A methionine on the first helix of the target, a DUF4164 domain-containing protein from unclassified Alphaproteobacteria, lay where both helices of a 77-residue minibinder and their connecting loop met the target surface. Beyond it ran a long strip of leucines and alanines, bordered by charged side chains.

Target sequence: MTEQPEDQAQMDGALRQLEAAIDRLEGRLDGMFEKLERQRAQTREADALRLDRARLASDLDAAKARERELQKLADEASEALGAAISEVREALGKV

Starting binder: SRKERALKALQALLKILYALKKALKDLKDAMKDMYNEFTDEQKELKKMAKDIIDDIDYIIDIVDFIIAIANRMIKNL

Predicted structure:
Amino acid sequence: MTEQPEDQAQMDGALRQLEAAIDRLEGRLDGMFEKLERQRAQTREADALRLDRARLASDLDAAKARERELQKLADEASEALGAAISEVREALGKV
Amino acid sequence: SRKERALKALQALLKILYALKKALKDLKDAMKDMYNEFTDEQKELKKMAKDIIDDIDYIIDIVDFIIAIANRMIKNL
Repeated sequence: MTEQPEDQAQMDGALRQLEAAIDRLEGRLDGMFEKLERQRAQTREADALRLDRARLASDLDAAKARERELQKLADEASEALGAAISEVREALGKV
Repeated sequence: SRKERALKALQALLKILYALKKALKDLKDAMKDMYNEFTDEQKELKKMAKDIIDDIDYIIDIVDFIIAIANRMIKNL
């Protein structure tokens, strides 16, 4: 009996930590993306003459796409965790 | 059958957690690429990227912890 509530509490705590950490990561990423986009706008007239700018733009786009996928997966994990906790509670009898 | 539903739900969670871990590793690789593309004059951007990489590693540790708990719950079914 005590093992099931302890596991649920640990998973709930870890999920909250995960959500907070991902939110913090998103904020830091958005801040970096905004700063980089401003710097690129200030030098945009020279961009066609510099090959390294094209590589950085591609890397930035890839990072933005991976951030969006990460957020989607975090939401799915939250839903799956809730479902798993509910099913475990039912399997062990309404705790 | 209740145990079967609980097992399936925990297995679905694990599948998503492993996908999340892969997405985190892919994001970390993208951040390393950007770090290497920043010039020495972009010191603030380099620091931001490094801090982000450290955050990703921290999040991966949390995911691994959740995976361990999920596996323990499966064994206790």

All structures and binding outcomes described here were computational estimates, and none was measured. Each design was made from, and compared with, the parent sequence, meaning the best binder up to that point.

## Design 1: Positions 31, 44 and 55

Met31Ile/Glu44Asp/Asp55Leu made the binder more likely to bind, by the model. On its second helix, Asp55 had formed a salt bridge with target Arg28; leucine gave this up but lay against target Arg24, Leu25 and Arg28. The stem of an arginine is nonpolar and can pack well with leucine. Binder Asp44 preserved the salt bridge to target Lys35, while Ile31, on the first helix, kept target Leu29 and lost Met32. No replacement could be credited alone, and all three entered the parent sequence.

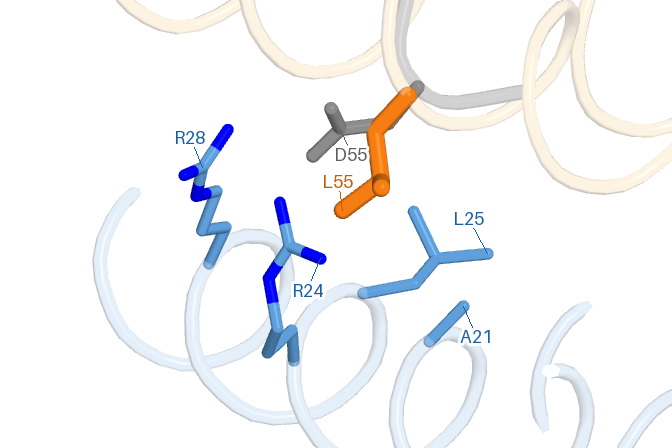
Asp55Leu beside target Arg24, Leu25 and Arg28, with the old side chain in gray, the new one in orange and target residues in blue. Only one of the repeated predictions is pictured each time, with dashes for its possible hydrogen bonds; the description keeps to bonds found in a majority of the models.

## Design 2: Position 5

Arg5Lys left predicted binding essentially unchanged and was not kept. Near the start of the binder's first helix, arginine had paired with target Glu87 and Glu90, whereas lysine merely rested against Glu87. Those salt bridges apparently contributed little, as is common where water competes for the charges.

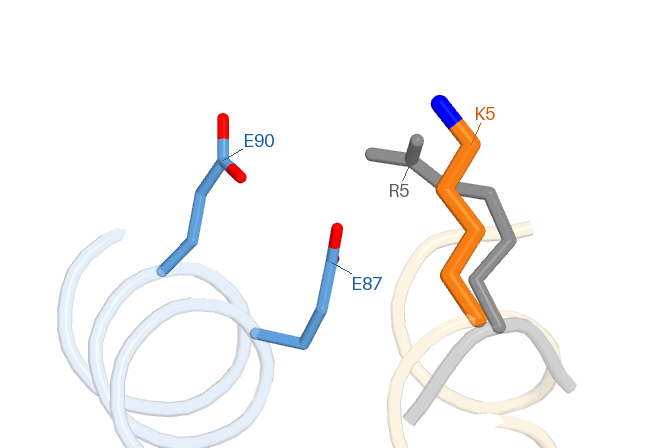
Arg5Lys with target Glu87 and Glu90.

## Design 3: Positions 52 and 58

The predicted effect of Ile52Phe/Tyr58Val was strongly negative, and the pair was discarded. Binder Ile52 had fitted against target Arg28, Leu29 and Met32, and phenylalanine reached Leu25 as well. Further along the second helix, Tyr58 had covered target Ala21, but valine found no lasting partner. The new ring may have crowded the helices, or the loss of tyrosine may have uncovered useful surface; this design could not separate the two.

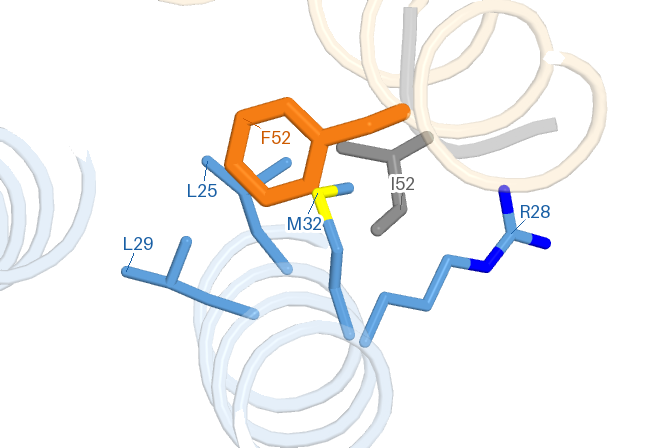
Ile52Phe among target Leu25, Arg28, Leu29 and Met32.

## Design 4: Positions 5, 30 and 34

Arg5Lys/Ala30Asp/Met34Leu was expected neither to help nor to hurt, so the parent sequence stood. Binder Lys5 again lacked the arginine's salt bridges. Late in the first helix, position 30 exchanged packing on target Ala63 for a salt bridge to Arg66. Binder Leu34 retained target Asp59 and Leu60 but lost the methionine's reach to Met32, Phe33 and Leu56. These changes may have been individually minor, or may have cancelled.

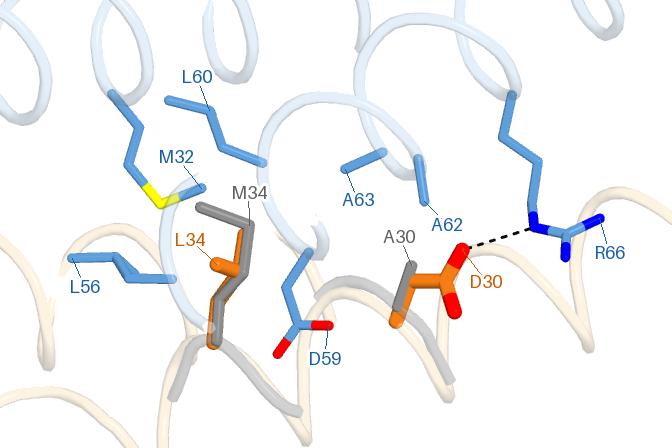
Met34Leu and Ala30Asp near target Met32, Asp59, Leu60, Ala63 and Arg66.

## Design 5: Positions 37 and 44

With Glu37Ile/Asp44Phe the binder was less likely to bind, by the model, and neither replacement was retained. The acids flanking the binder's loop had formed salt bridges, Glu37 with target Arg55 and Asp44 with target Lys35. Isoleucine spread over target Leu51, Asp52, Arg55 and Leu56, while phenylalanine made no stable contact. Binder Asp33 took up a bridge to Arg55, but this and the added packing seemingly failed to make up for the original pairs.

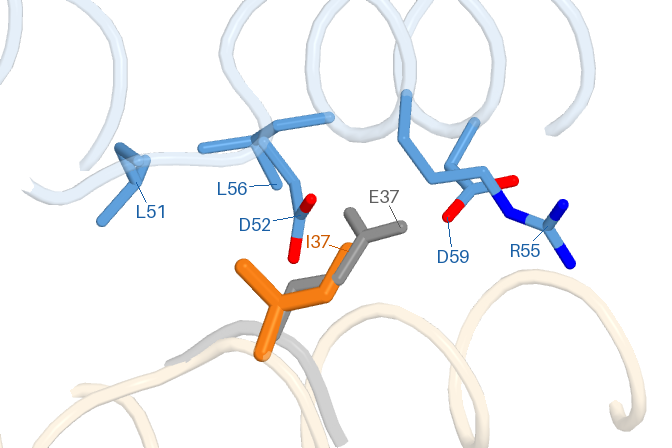
Glu37Ile with target Leu51, Asp52, Arg55, Leu56 and Asp59.

## Design 6: Position 23

Ala23Lys was expected to help and joined the parent sequence. In the binder's first helix, alanine had touched only target Leu70. Lysine extended along target Glu69, Leu70 and Leu73 and formed a salt bridge with Glu69, while nearby binder Leu27 gained contact with target Ala63 and Leu70. A nonpolar stem with a positive tip plausibly suited this border between leucines and an acid, at least in this parent sequence.

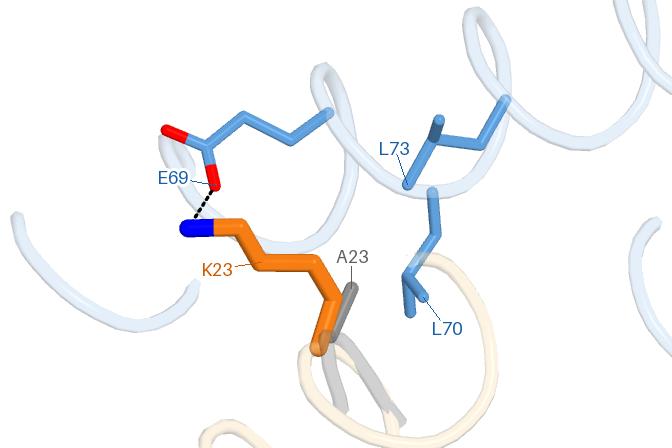
Ala23Lys beside target Glu69, Leu70 and Leu73.

## Design 7: Position 55

The predicted effect of Leu55Glu was neutral, and leucine stayed. Glutamate kept the packing against target Arg24, Leu25 and Arg28 and added salt bridges to both arginines. The cost of drawing a charged group out of water may have offset that attraction.

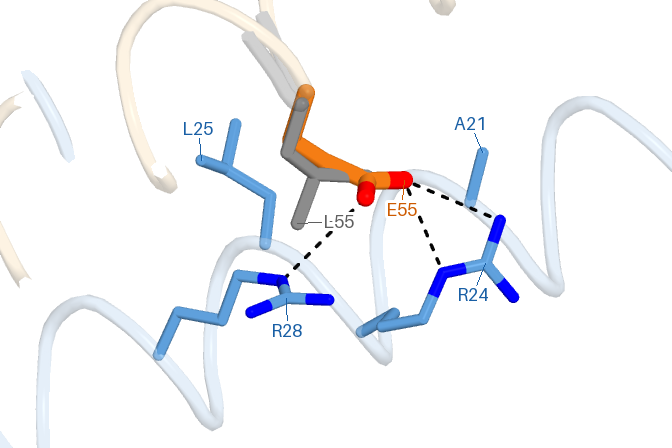
Leu55Glu with target Ala21, Arg24, Leu25 and Arg28.

## Design 8: Positions 17 and 48

Leu17Tyr/Met48Leu was expected to hurt and was set aside. On the binder's first helix, Leu17 had only grazed target Ala77; tyrosine pressed against Leu18, Ala77 and Leu81 and hydrogen-bonded to the Ala77 backbone. On the second helix, Leu48 kept target Met32 but lost the methionine's contact with Gly31. Several first-helix contacts also rearranged, suggesting that the tyrosine needed room, although either replacement could have been responsible.

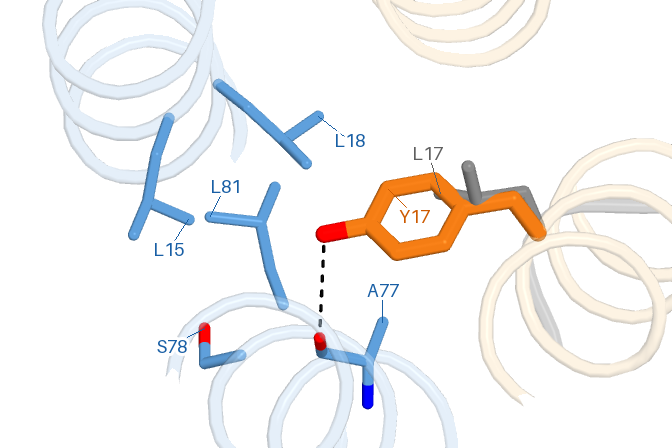
Leu17Tyr near target Leu18, Ala77 and Leu81.

## Design 9: Positions 23 and 34

Lys23Glu/Met34Val had a negative predicted effect and was not carried forward. Binder Glu23 still lay along target Leu70 and Leu73 and found a salt bridge to Arg66, but it put a negative charge beside target Glu69. Binder Val34 kept target Asp59 and Leu60 and lost Met32, a loss already tolerated with leucine. Charge repulsion and valine's weaker preference for helices were both plausible causes.

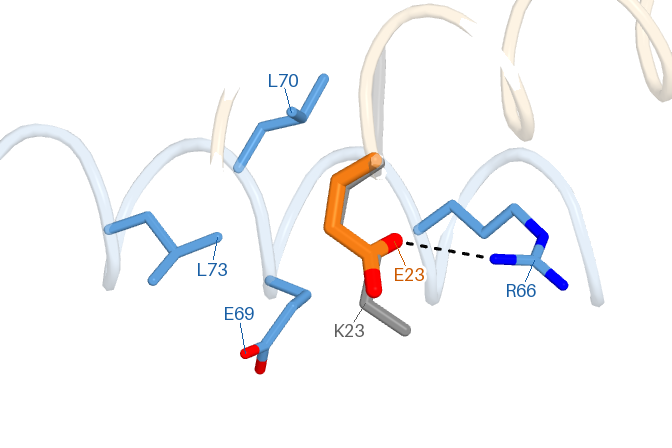
Lys23Glu with target Arg66, Glu69, Leu70 and Leu73.

## Design 10: Positions 45, 55 and 58

By the model, Leu45Phe/Leu55Ser/Tyr58Leu was much less likely to bind, and the parent sequence stood. Binder Phe45 added target Met32 to the leucine's contacts with Lys35, Leu36 and Gln39, while binder Gln42 lost its hydrogen bond to Gln39. Serine traded the packing on target Arg24, Leu25 and Arg28 for a hydrogen bond to Arg28. Binder Leu58 left target Ala21 and only brushed Arg24. Thinner packing along the second helix, crowding near the loop, or both could have explained the decline.

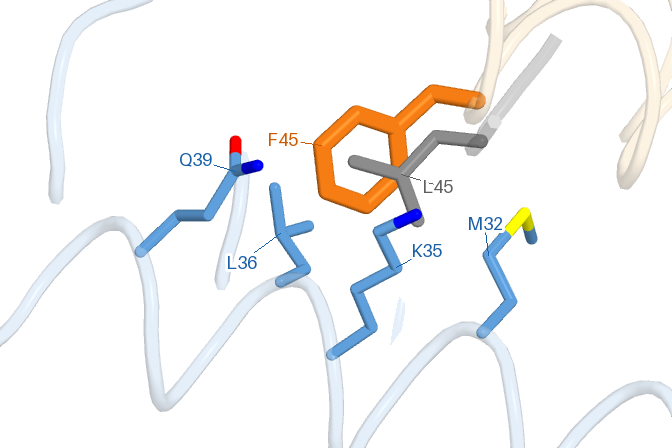
Leu45Phe among target Met32, Lys35, Leu36 and Gln39.

## Design 11: Position 66

Ile66Trp was expected to hurt severely and was rejected. Late in the binder's second helix, isoleucine had sat against target Met11, Ala14 and Leu18. Tryptophan lost Leu18 and reached target Leu15 and Leu81, and the distant binder residues Lys23 and Leu27 came away from target Leu70. The bulky ring probably disturbed the seating of the helices well beyond its own site.

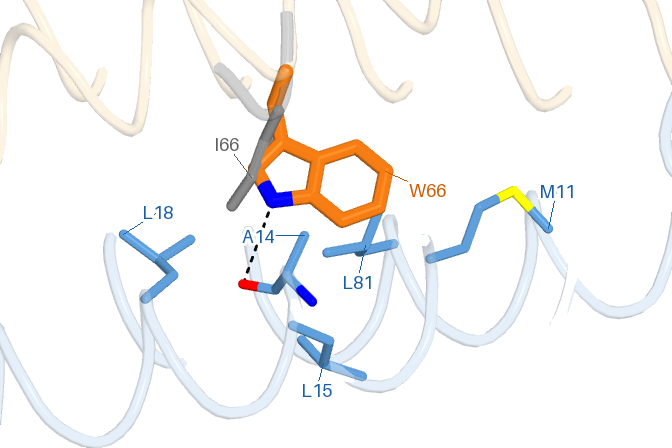
Ile66Trp with target Met11, Ala14, Leu15, Leu18 and Leu81.

## Design 12: Positions 6 and 65

The predicted effect of Ala6Lys/Phe65Asn was positive, and both replacements entered the parent sequence. Binder Ala6 had touched target Glu87 and Val88; lysine kept Val88 and formed a salt bridge with Glu3 near the target's amino terminus. On the second helix, Phe65 had rested on target Ala14, which asparagine scarcely reached. The new charge pair or the removal of a peripheral aromatic ring may have helped, but neither was tested alone.

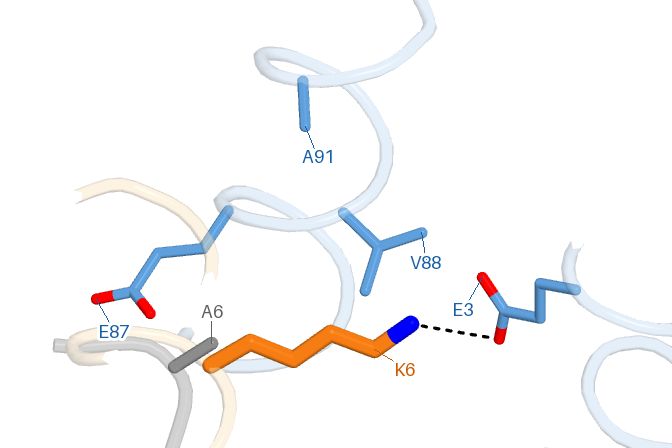
Ala6Lys near target Glu3, Glu87, Val88 and Ala91.

## Design 13: Positions 5, 6 and 34

Arg5Asn/Lys6Arg/Met34Leu was about as likely to bind as the parent sequence, by the model, and was not adopted. Binder Asn5 stayed against target Glu87, and Leu34 again lost target Met32. Binder Arg6 lay on target Glu87 and Val88 without pairing with Glu3, which cast doubt on that salt bridge as the sole source of the preceding gain.

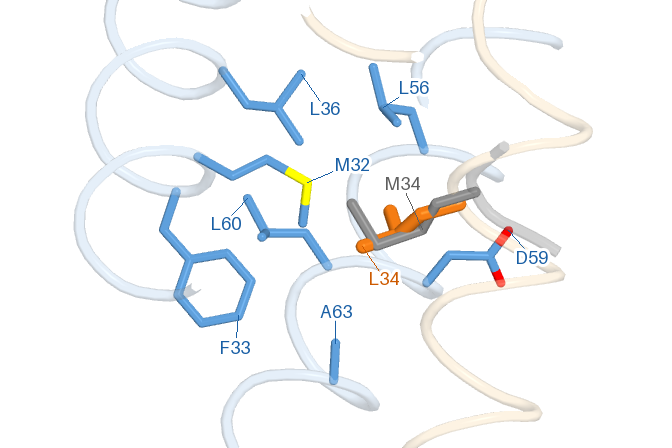
Met34Leu with target Met32, Leu56, Asp59 and Leu60.

## Design 14: Position 13

Leu13Gln made no clear difference to predicted binding, and leucine was retained. This first-helix residue had packed against target Ala77 and Leu81. With glutamine the binder shifted position, and the side chain met target Val88 and hydrogen-bonded to its backbone. The outcome therefore reflected a different arrangement and did not show that the original nonpolar site accepted an amide.

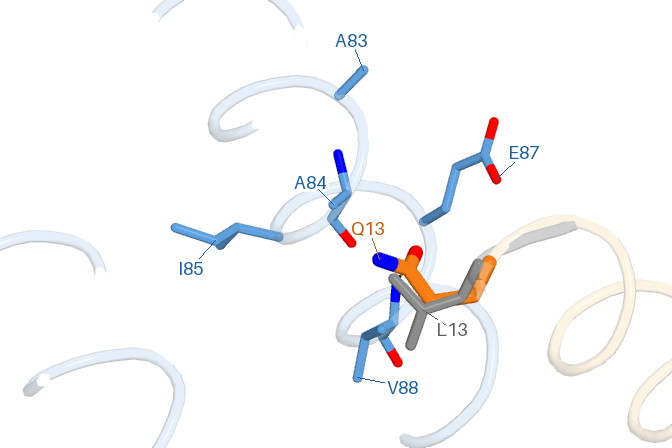
Leu13Gln near target Ala84, Glu87 and Val88, with the old binder superimposed on the new pose.

## Design 15: Position 23

The reversion Lys23Ala had a neutral predicted effect, and lysine stayed. Alanine gave up the salt bridge to target Glu69 and only skimmed Leu70 and Leu73, while binder Arg2 regained target Glu90. The contacts did not fully explain why undoing an earlier gain cost so little. Lysine had already lost its packing on target Leu70 in this parent sequence, so its value may have depended on context.

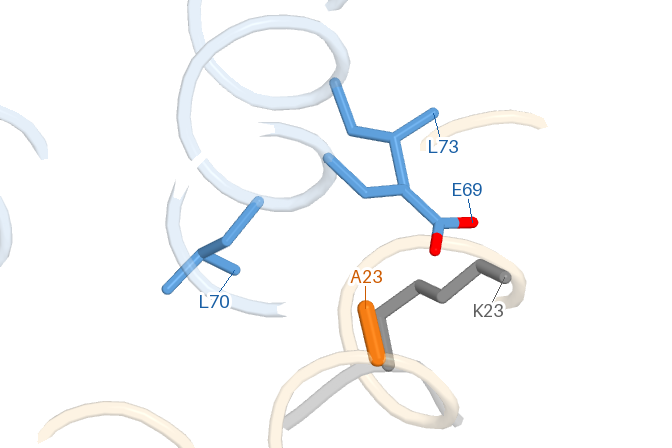
Lys23Ala beside target Glu69, Leu70 and Leu73.

## Design 16: Positions 27 and 48

Leu27Ala/Met48Asp was expected to change little and was not kept. Binder Leu27 had leaned on target Ala63 and Arg66, whereas alanine made only glancing contact with Leu70. Binder Asp48 lost target Gly31, held Met32 and added a salt bridge to Lys35, which may have compensated for the lost packing.

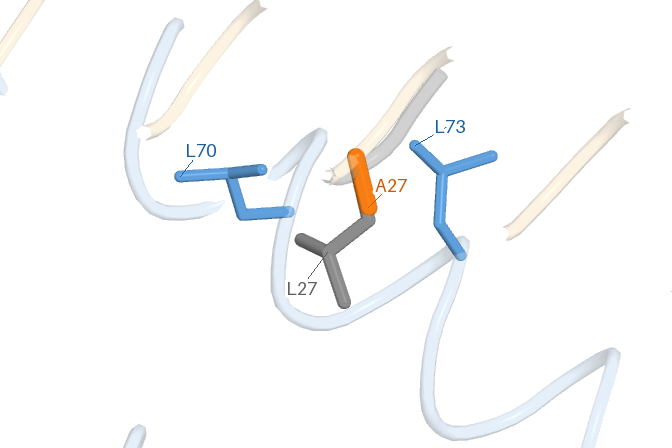
Leu27Ala with target Leu70 and Leu73, the old binder overlaid on the new pose.

## Design 17: Position 59

Ile59Phe left the binder far less likely to bind, by the model, and was discarded. In the middle of the second helix, isoleucine had fitted against target Ala21, Ile22 and Leu25. Phenylalanine kept these and added Leu18, but on the binder's other helix Leu13, Leu20 and Leu27 lost target Ala77, Leu18 and Ala63, respectively. The ring probably acted as a wedge, gaining local contact at the expense of the wider fit.

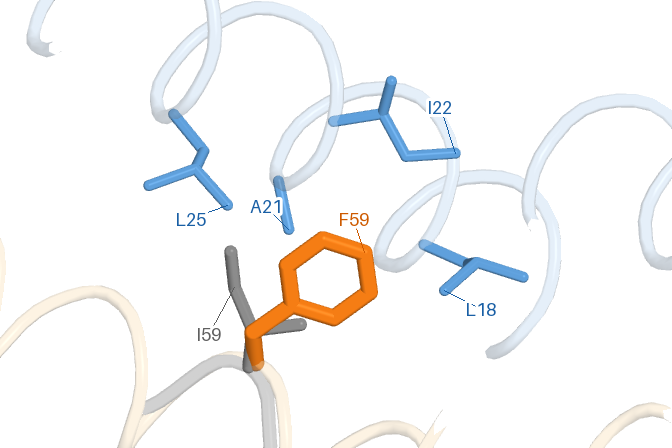
Ile59Phe among target Leu18, Ala21, Ile22 and Leu25.

## What the predictions favored

The best binder was design 12, which carried Ala6Lys/Ala23Lys/Met31Ile/Glu44Asp/Asp55Leu/Phe65Asn. By the model it was far more likely to bind than the starting binder, and its interface was predicted with confidence.

Final binder: SRKERKLKALQALLKILYALKKKLKDLKDAIKDMYNEFTDEQKDLKKMAKDIIDLIDYIIDIVDNIIAIANRMIKNL

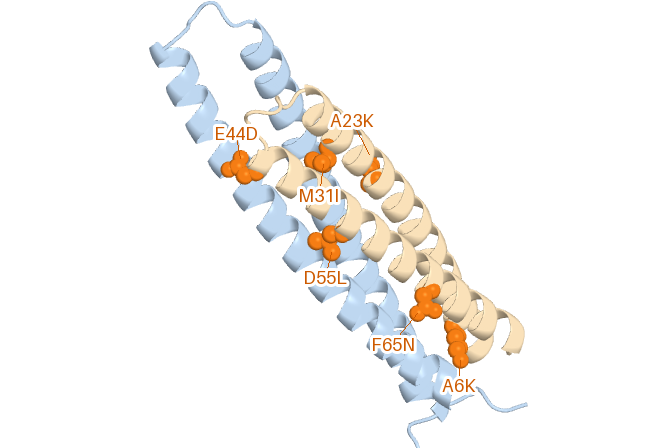
The final complex, with the target in pale blue, the binder in pale orange and side chains that differ from the start as orange spheres.

The predictions favored a long, largely aliphatic binder face. On the first helix, Leu13, Ile16, Leu20 and Leu24 followed the target from Leu70 to Leu81. On the second, Ile52, Ile56, Ile59, Ile62 and Ile66 followed it from Met32 back to Met11. Isoleucine was strongly preferred to the aromatic residues tried at binder positions 59 and 66. Phenylalanine at 45 or 52 was also suspect, though each came with the loss of binder Tyr58, whose cover over target Ala21 may itself have been worth keeping.

At the margins, the favored binder placed acids at 37 and 44 opposite target Arg55 and Lys35, and lysines at 6 and 23 opposite target Glu3 and Glu69, although neither lysine appeared indispensable. Binder position 55 accepted leucine or glutamate, both of which packed along target Arg24, Leu25 and Arg28, and position 5 was permissive. The predictions argued against enlarging the central isoleucines and, less directly, against making the loop-flanking acids nonpolar or setting an acid beside target Glu69. Added contacts or salt bridges alone were a poor guide to predicted binding, and preserving the fit of both helices appeared to matter more.